# Mutating a minibinder against a dinitrogenase iron-molybdenum cofactor biosynthesis protein

The target, all or part of a bacterial dinitrogenase iron-molybdenum cofactor biosynthesis protein: MIRIACATDDDVHFYHGHFGDAPYYLIYEMEEDGRYSVAERIENTAPEERMHGDPEKAKGIMEIMKKEFVDVLINIQFGPNIKRIRKNFVPVLSNIKEIEPALNHLANRMGEIKEELKNQEKKIIILP

The starting 88-residue minibinder: MTPEEDRAFERAREIALEAARELLERSPDDPEARNMAELIEHIMERAPQFYKNPRYLRMLIEEIRELADVLERHGMGEEARELRELVG

The binder's second and third helices face a site that includes the target's helical K66, K67 and E68, loop residues F69 and D71, and nearby M1, R3 and L117. All structures and binding changes here are computed predictions, not laboratory measurements. Each mutant is made from and compared with the baseline, the best design so far.

## F50L and N53R

Binder F50, in helix 2, packs against target R3 and F69, while loop residue N53 has no lasting contact. What follows from leucine at 50 and arginine at 53?

The mutant is predicted to bind far worse, with no reliable pose. Leucine may cover the patch less well than a flat ring, though the arginine could also be responsible.

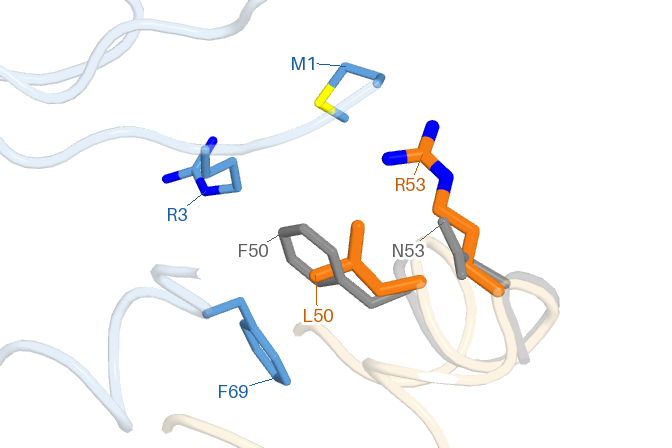
F50L and N53R near target M1, R3 and F69, with old side chains in gray, new ones in orange and target residues in blue. The close-ups each come from a single predicted structure, whose polar contacts are dashed; the discussion ignores those that don't recur across predictions.

## R46S

Binder R46, in helix 2, forms salt bridges with target E40 and E68, hydrogen-bonds to the K67 backbone and rests on F69. It also lies near the like-charged target R3. How does serine compare?

This mutation is expected to reduce affinity sharply, and the binder's placement becomes uncertain. Serine has neither arginine's reach nor its charge, so the lost interactions probably outweigh any relief from repulsion.

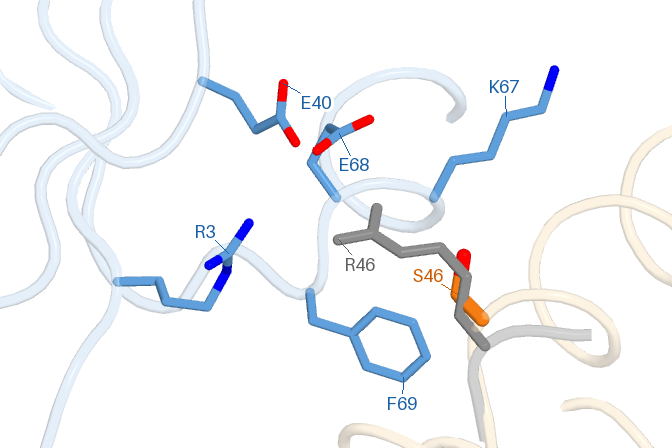
R46S with target R3, E40, K67, E68 and F69.

## F50Y

Tyrosine adds a hydroxyl to the binder ring that lies against target R3 and F69. Does that matter?

It is predicted to be harmful. Y50 still meets F69 but loses R3, suggesting that the hydroxyl shifts the ring from its preferred position.

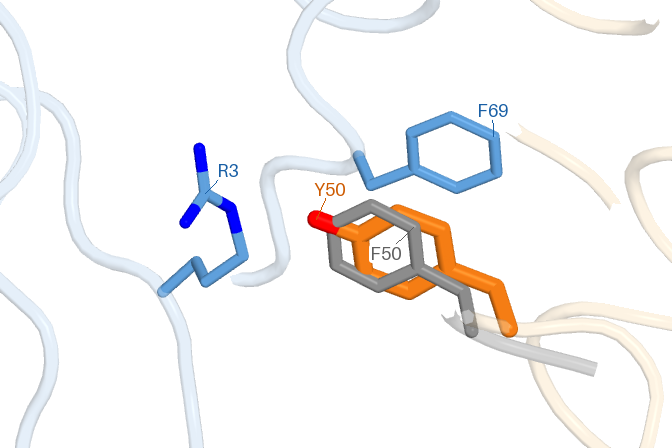
F50Y beside target R3 and F69.

## I43K and E63M

Binder I43, in helix 2, grazes target K66, K67 and F69. The binder's E63, in helix 3, packs and pairs with target K66. What do lysine and methionine do here?

Predicted binding is much worse, and no convincing complex emerges. The pair removes an acid and adds a positive charge beside the target's lysines, and either could be costly.

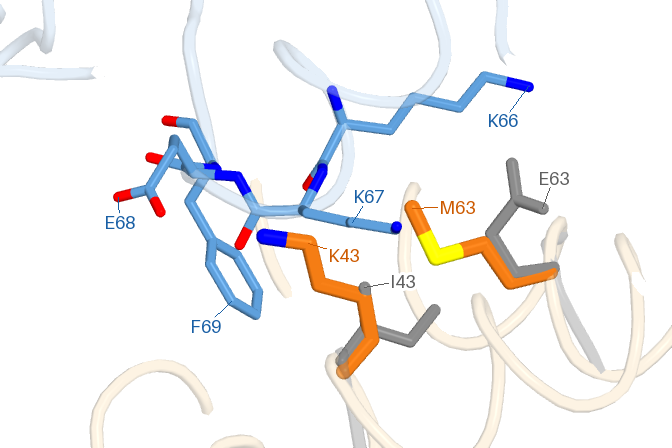
I43K and E63M laid onto the baseline pose, with target K66, K67, E68 and F69.

## N53Y and R55F

Binder N53 has no steady partner. R55, in helix 3, hydrogen-bonds to the target's M1 backbone, packs on D71 and L117, and forms a salt bridge with D71. How do two aromatic replacements fare?

They are predicted to be very harmful, leaving the pose unresolved. Phenylalanine cannot supply arginine's polar bonds, a plausible cause, although Y53 is not tested separately.

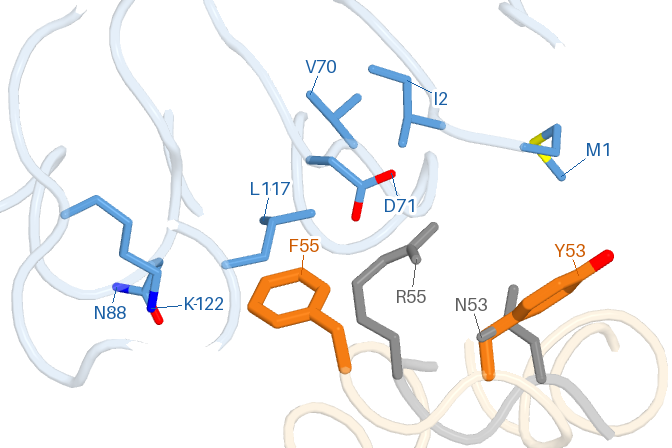
R55F and N53Y among target M1, I2, D71, N88 and L117.

## E66W

Binder E66, in helix 3, only brushes target K66. What happens with a tryptophan there?

Affinity is expected to fall steeply, with no dependable pose. So slight a contact does not explain this, though added bulk or lost negative charge might.

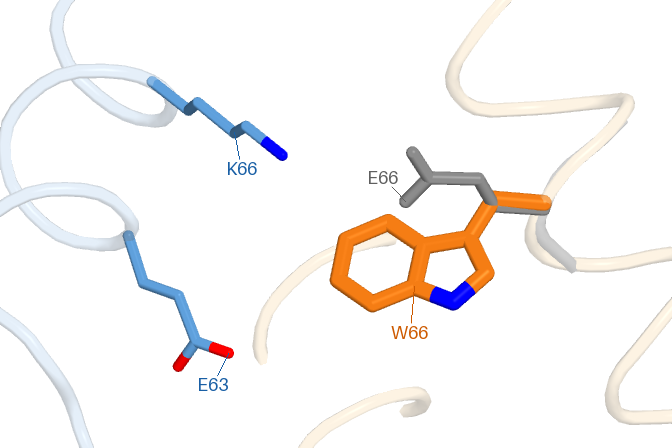
E66W laid onto the baseline pose, near target E63 and K66.

## R34E and H42F

In the binder's helix 2, R34 makes no regular contact and H42 leans on target K67. What comes of reversing the first residue's charge and making the second phenylalanine?

The mutant is predicted to bind worse, even though E34 gains a salt bridge with target K57 and F42 still packs on K67. The contacts do not account for the decline, but a bulky nonpolar ring may suit position 42 poorly.

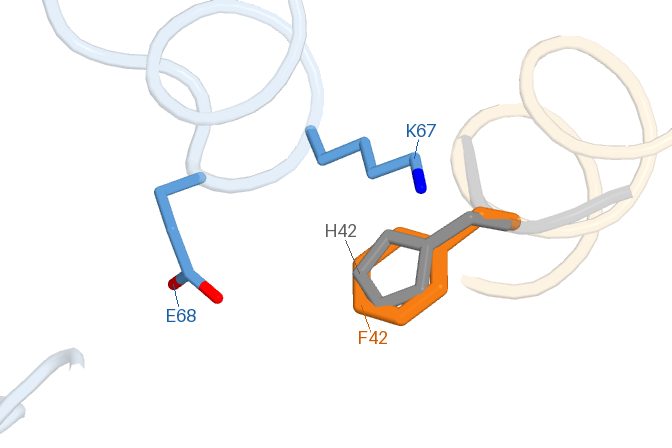
H42F next to target K67 and E68.

## R34A, E38K and A47L

Along binder helix 2, R34 lacks a steady partner, E38 forms a salt bridge with target K67, and A47 just reaches F69. How do alanine, lysine and leucine fare in their places?

Together they are predicted to be severely harmful, and the binder finds no settled position. K38 could repel the target's lysine and L47 could crowd F69, but their effects cannot be separated.

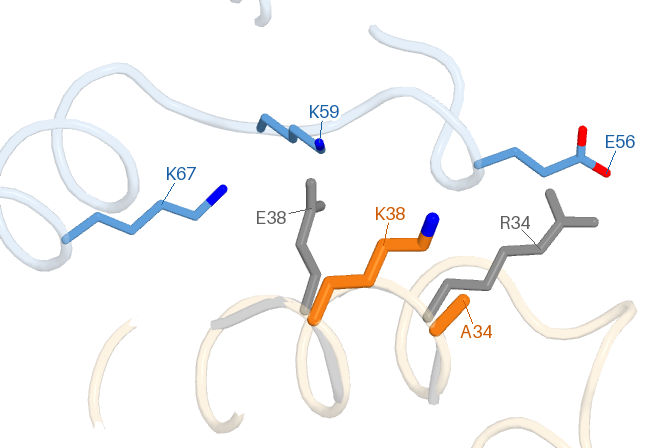
E38K and R34A laid onto the baseline pose, with target E56, K59 and K67.

## H42D and A47Y

Binder H42 lies on target K67, and A47 sits at the edge of F69. What is the effect of aspartate at 42 with tyrosine at 47?

A large reduction in affinity is expected, with no trustworthy pose. Aspartate might attract K67 but repel neighbouring target E68, while tyrosine may be too large for alanine's space.

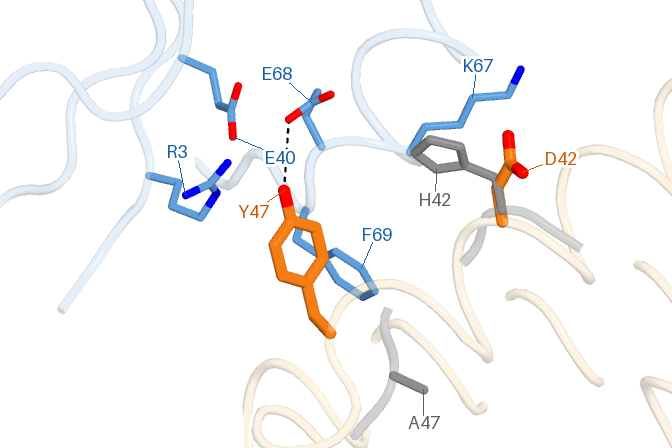
H42D and A47Y with target R3, E40, K67, E68 and F69.

## H42S

Here serine alone replaces the binder histidine resting on target K67. What does the smaller side chain do?

The mutant is predicted to bind far better and becomes the baseline. S42 still packs on K67. With the partner unchanged, a likely reason is that removing the ring lets the helix sit more comfortably against the lysine.

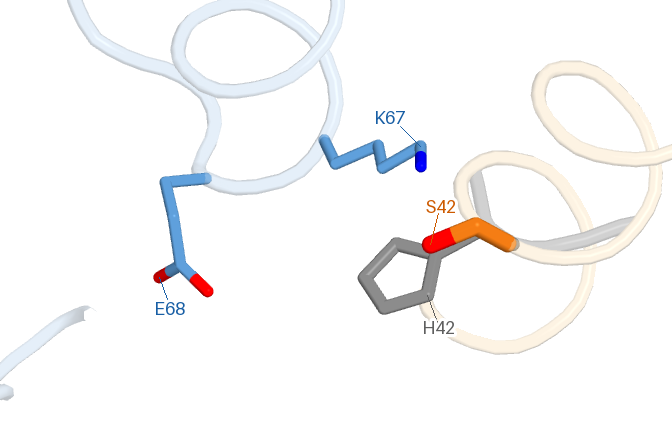
H42S beside target K67 and E68.

## F50G

Glycine removes the binder side chain that covers target R3 and F69. How does the new baseline respond?

Predicted affinity drops greatly, and the pose is no longer clear. Glycine gives up the packing and may also loosen the helix. Taken with the leucine and tyrosine mutants, this suggests a close fit for phenylalanine.

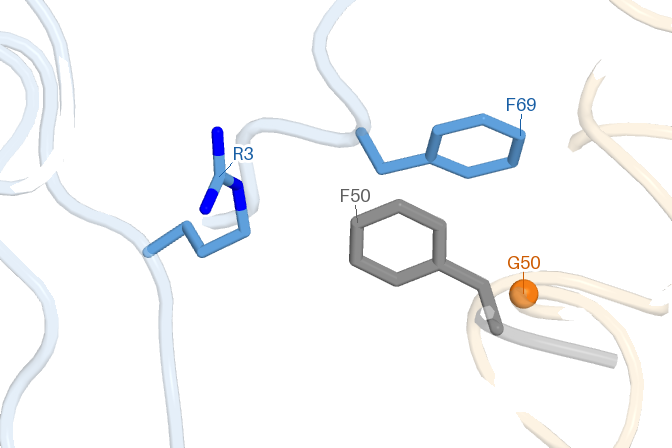
F50G with target R3 and F69.

## E38D, L39F and I43V

Binder E38, L39 and I43 all touch target K67, with E38 forming a salt bridge and L39 also reaching K66. What if 38 and 43 shrink while 39 grows?

The combination is predicted to be harmless but no real help, so the baseline stays. D38 keeps the bridge, V43 still meets K67, and F39 extends to target E63. Binder Y56 gains a hydrogen bond to the F69 backbone, while binder E63 stops packing on K66. Gains and losses may cancel.

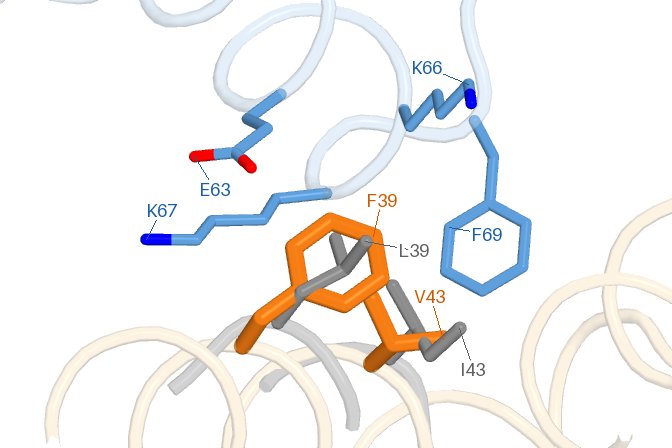
L39F and I43V with target E63, K66, K67 and F69.

## N35H, I43L and Y56H

In binder helix 2, N35 skims target K59 and E63, and I43 packs on K67. Y56, in helix 3, lies against F69 and D71 and hydrogen-bonds to D71. How do histidine, leucine and histidine compare?

They are expected to enhance affinity, and all three are carried forward. H35 hydrogen-bonds to target E63, and L43 packs on F69. H56 retains the F69 packing and D71 bond and adds a bond to the F69 backbone. These gains plausibly outweigh lost packing by binder E38 and E63, though no single mutation can be credited.

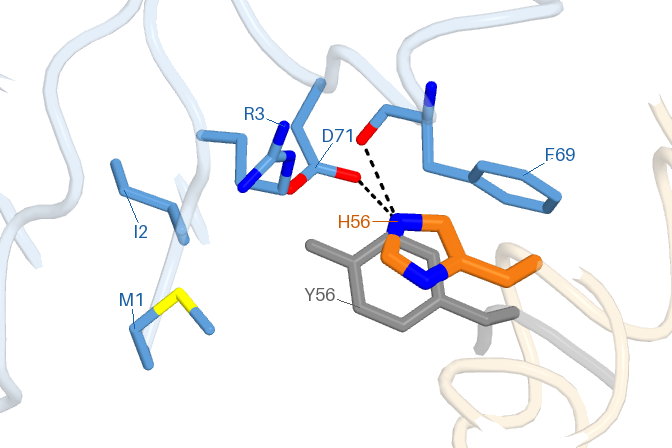
Y56H among target M1, I2, R3, F69 and D71.

## E38Q, L43N and R55K

Binder E38 now pairs with target K59 and K67, L43 rests on F69, and R55 engages M1, D71 and L117. What happens with glutamine, asparagine and lysine, respectively?

The mutant is predicted to bind much worse and has no credible pose. Each change could contribute: Q38 loses the charge, N43 puts a polar group against a ring, and K55 offers fewer hydrogen-bonding options.

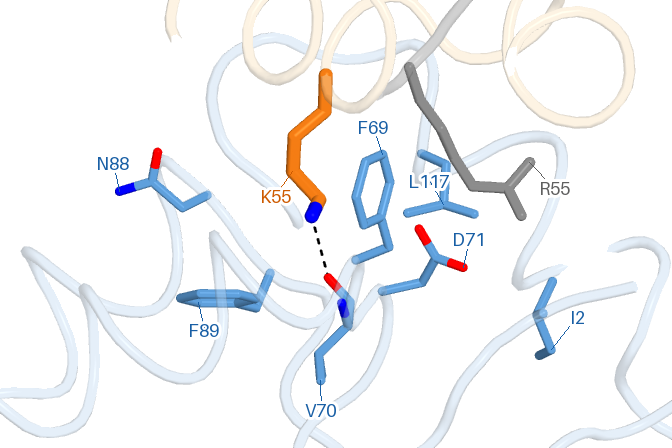
R55K with target I2, F69, D71, N88 and L117.

## H35N, E38R and L43I

Binder H35 bonds to target E63, E38 pairs with K59 and K67, and L43 touches F69. What follows from restoring the original residues at 35 and 43 while making 38 arginine?

This set is predicted to be harmful. N35 and R38 make only glancing contact with target E63 and K67, respectively, and I43 returns to K67. Binder E63 regains its packing on K66, apparently too little to offset the lost bonds and F69 contact.

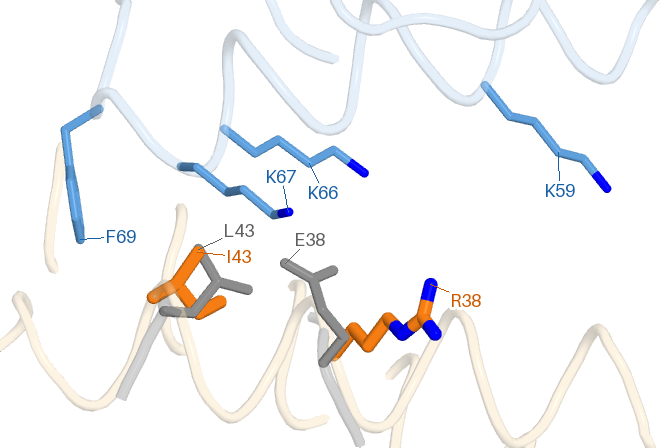
L43I and E38R near target K59, K66, K67 and F69.

## L39F and S42A

Binder L39 and S42 both pack on target K67. What results from a ring at 39 and a plain methyl at 42?

The pair is predicted to be helpful and joins the baseline. F39 spreads across target E63, K66 and K67, while A42 stays on K67. Binder E38 loses its salt bridge to K67, and R46 its bridge to target E40. Broader packing and alanine's helix preference may compensate. L39F also appeared in the earlier neutral mutant, so its own share is uncertain.

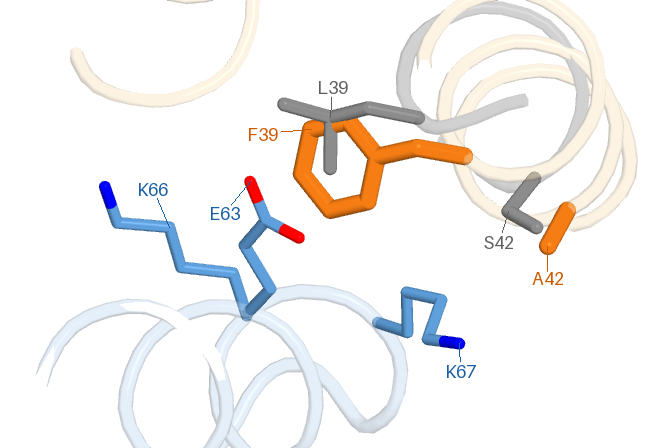
L39F and S42A against target E63, K66 and K67.

## A47S

Binder A47 makes only light contact with target F69. How much difference does a hydroxyl make?

The mutation is expected to reduce affinity drastically, with no well-defined pose. The contact alone does not explain this. Since the leucine and tyrosine mutants also fared badly, albeit with other mutations, this may be a tight, nonpolar space important to the binder's own packing.

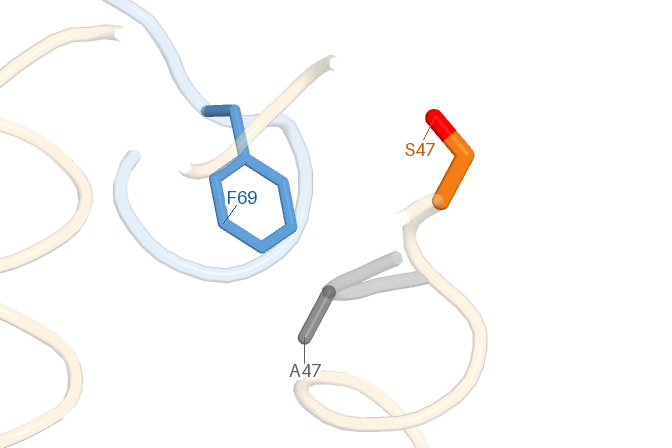
A47S laid onto the baseline pose, beside target F69.

## A19G, R55K and M59F

Binder A19, in helix 1, has no steady target contact. In helix 3, R55 engages target M1, D71 and L117, and M59 packs on K66 and F69. How do glycine, lysine and phenylalanine fare?

Predicted binding is far worse, so the baseline stands. K55 keeps D71 and L117 but loses the M1 backbone bond, and F59 keeps methionine's partners. Binder R46 leaves F69, although its bridge to target E40 returns, as does binder E38's to K67. The lost contacts may matter, and G19, still out of contact, could destabilize its helix.

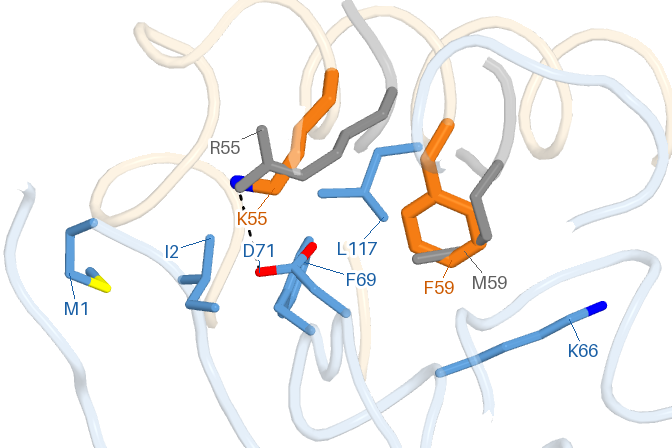
R55K and M59F with target M1, I2, K66, F69, D71 and L117.

## What this target wants

The best design carries N35H, L39F, H42A, I43L and Y56H: MTPEEDRAFERAREIALEAARELLERSPDDPEARHMAEFIEALMERAPQFYKNPRHLRMLIEEIRELADVLERHGMGEEARELRELVG

It has a confidently modelled interface and is predicted to bind far better than the start.

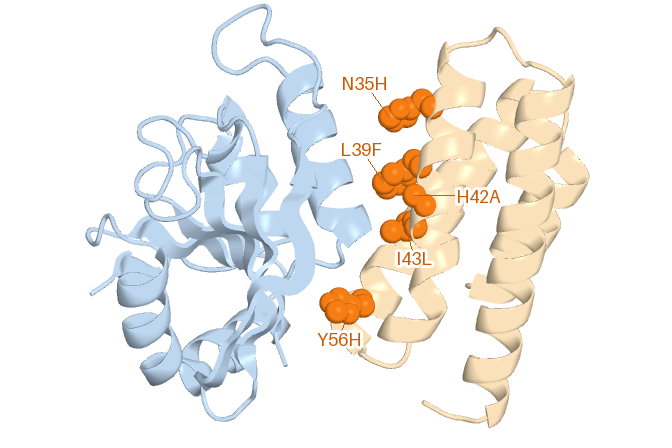
The final complex, with the target pale blue, the binder pale orange and side chains that differ from the start as orange spheres.

The predictions favor surrounding target F69 with binder L43, R46, F50, H56, M59 and L60. Single mutations give the clearest support for arginine at 46, phenylalanine at 50 and alanine at 47. Along target K67, they favor a small, uncharged residue at 42.

Combined mutations, which are less decisive, support phenylalanine at 39 across the target's lysines and histidine at 35 toward target E63. They also favor arginine at 55 and histidine at 56 for bonding to target D71 and nearby backbone, and keeping the binder's E63 opposite target K66.

The predictions argue against positive charge at binder positions 38 and 43, polar residues at 43, rings at 42, tryptophan at 66, and anything larger or more polar than alanine at 47. An extra salt bridge does not by itself ensure better predicted binding, and even lightly touching positions can be sensitive.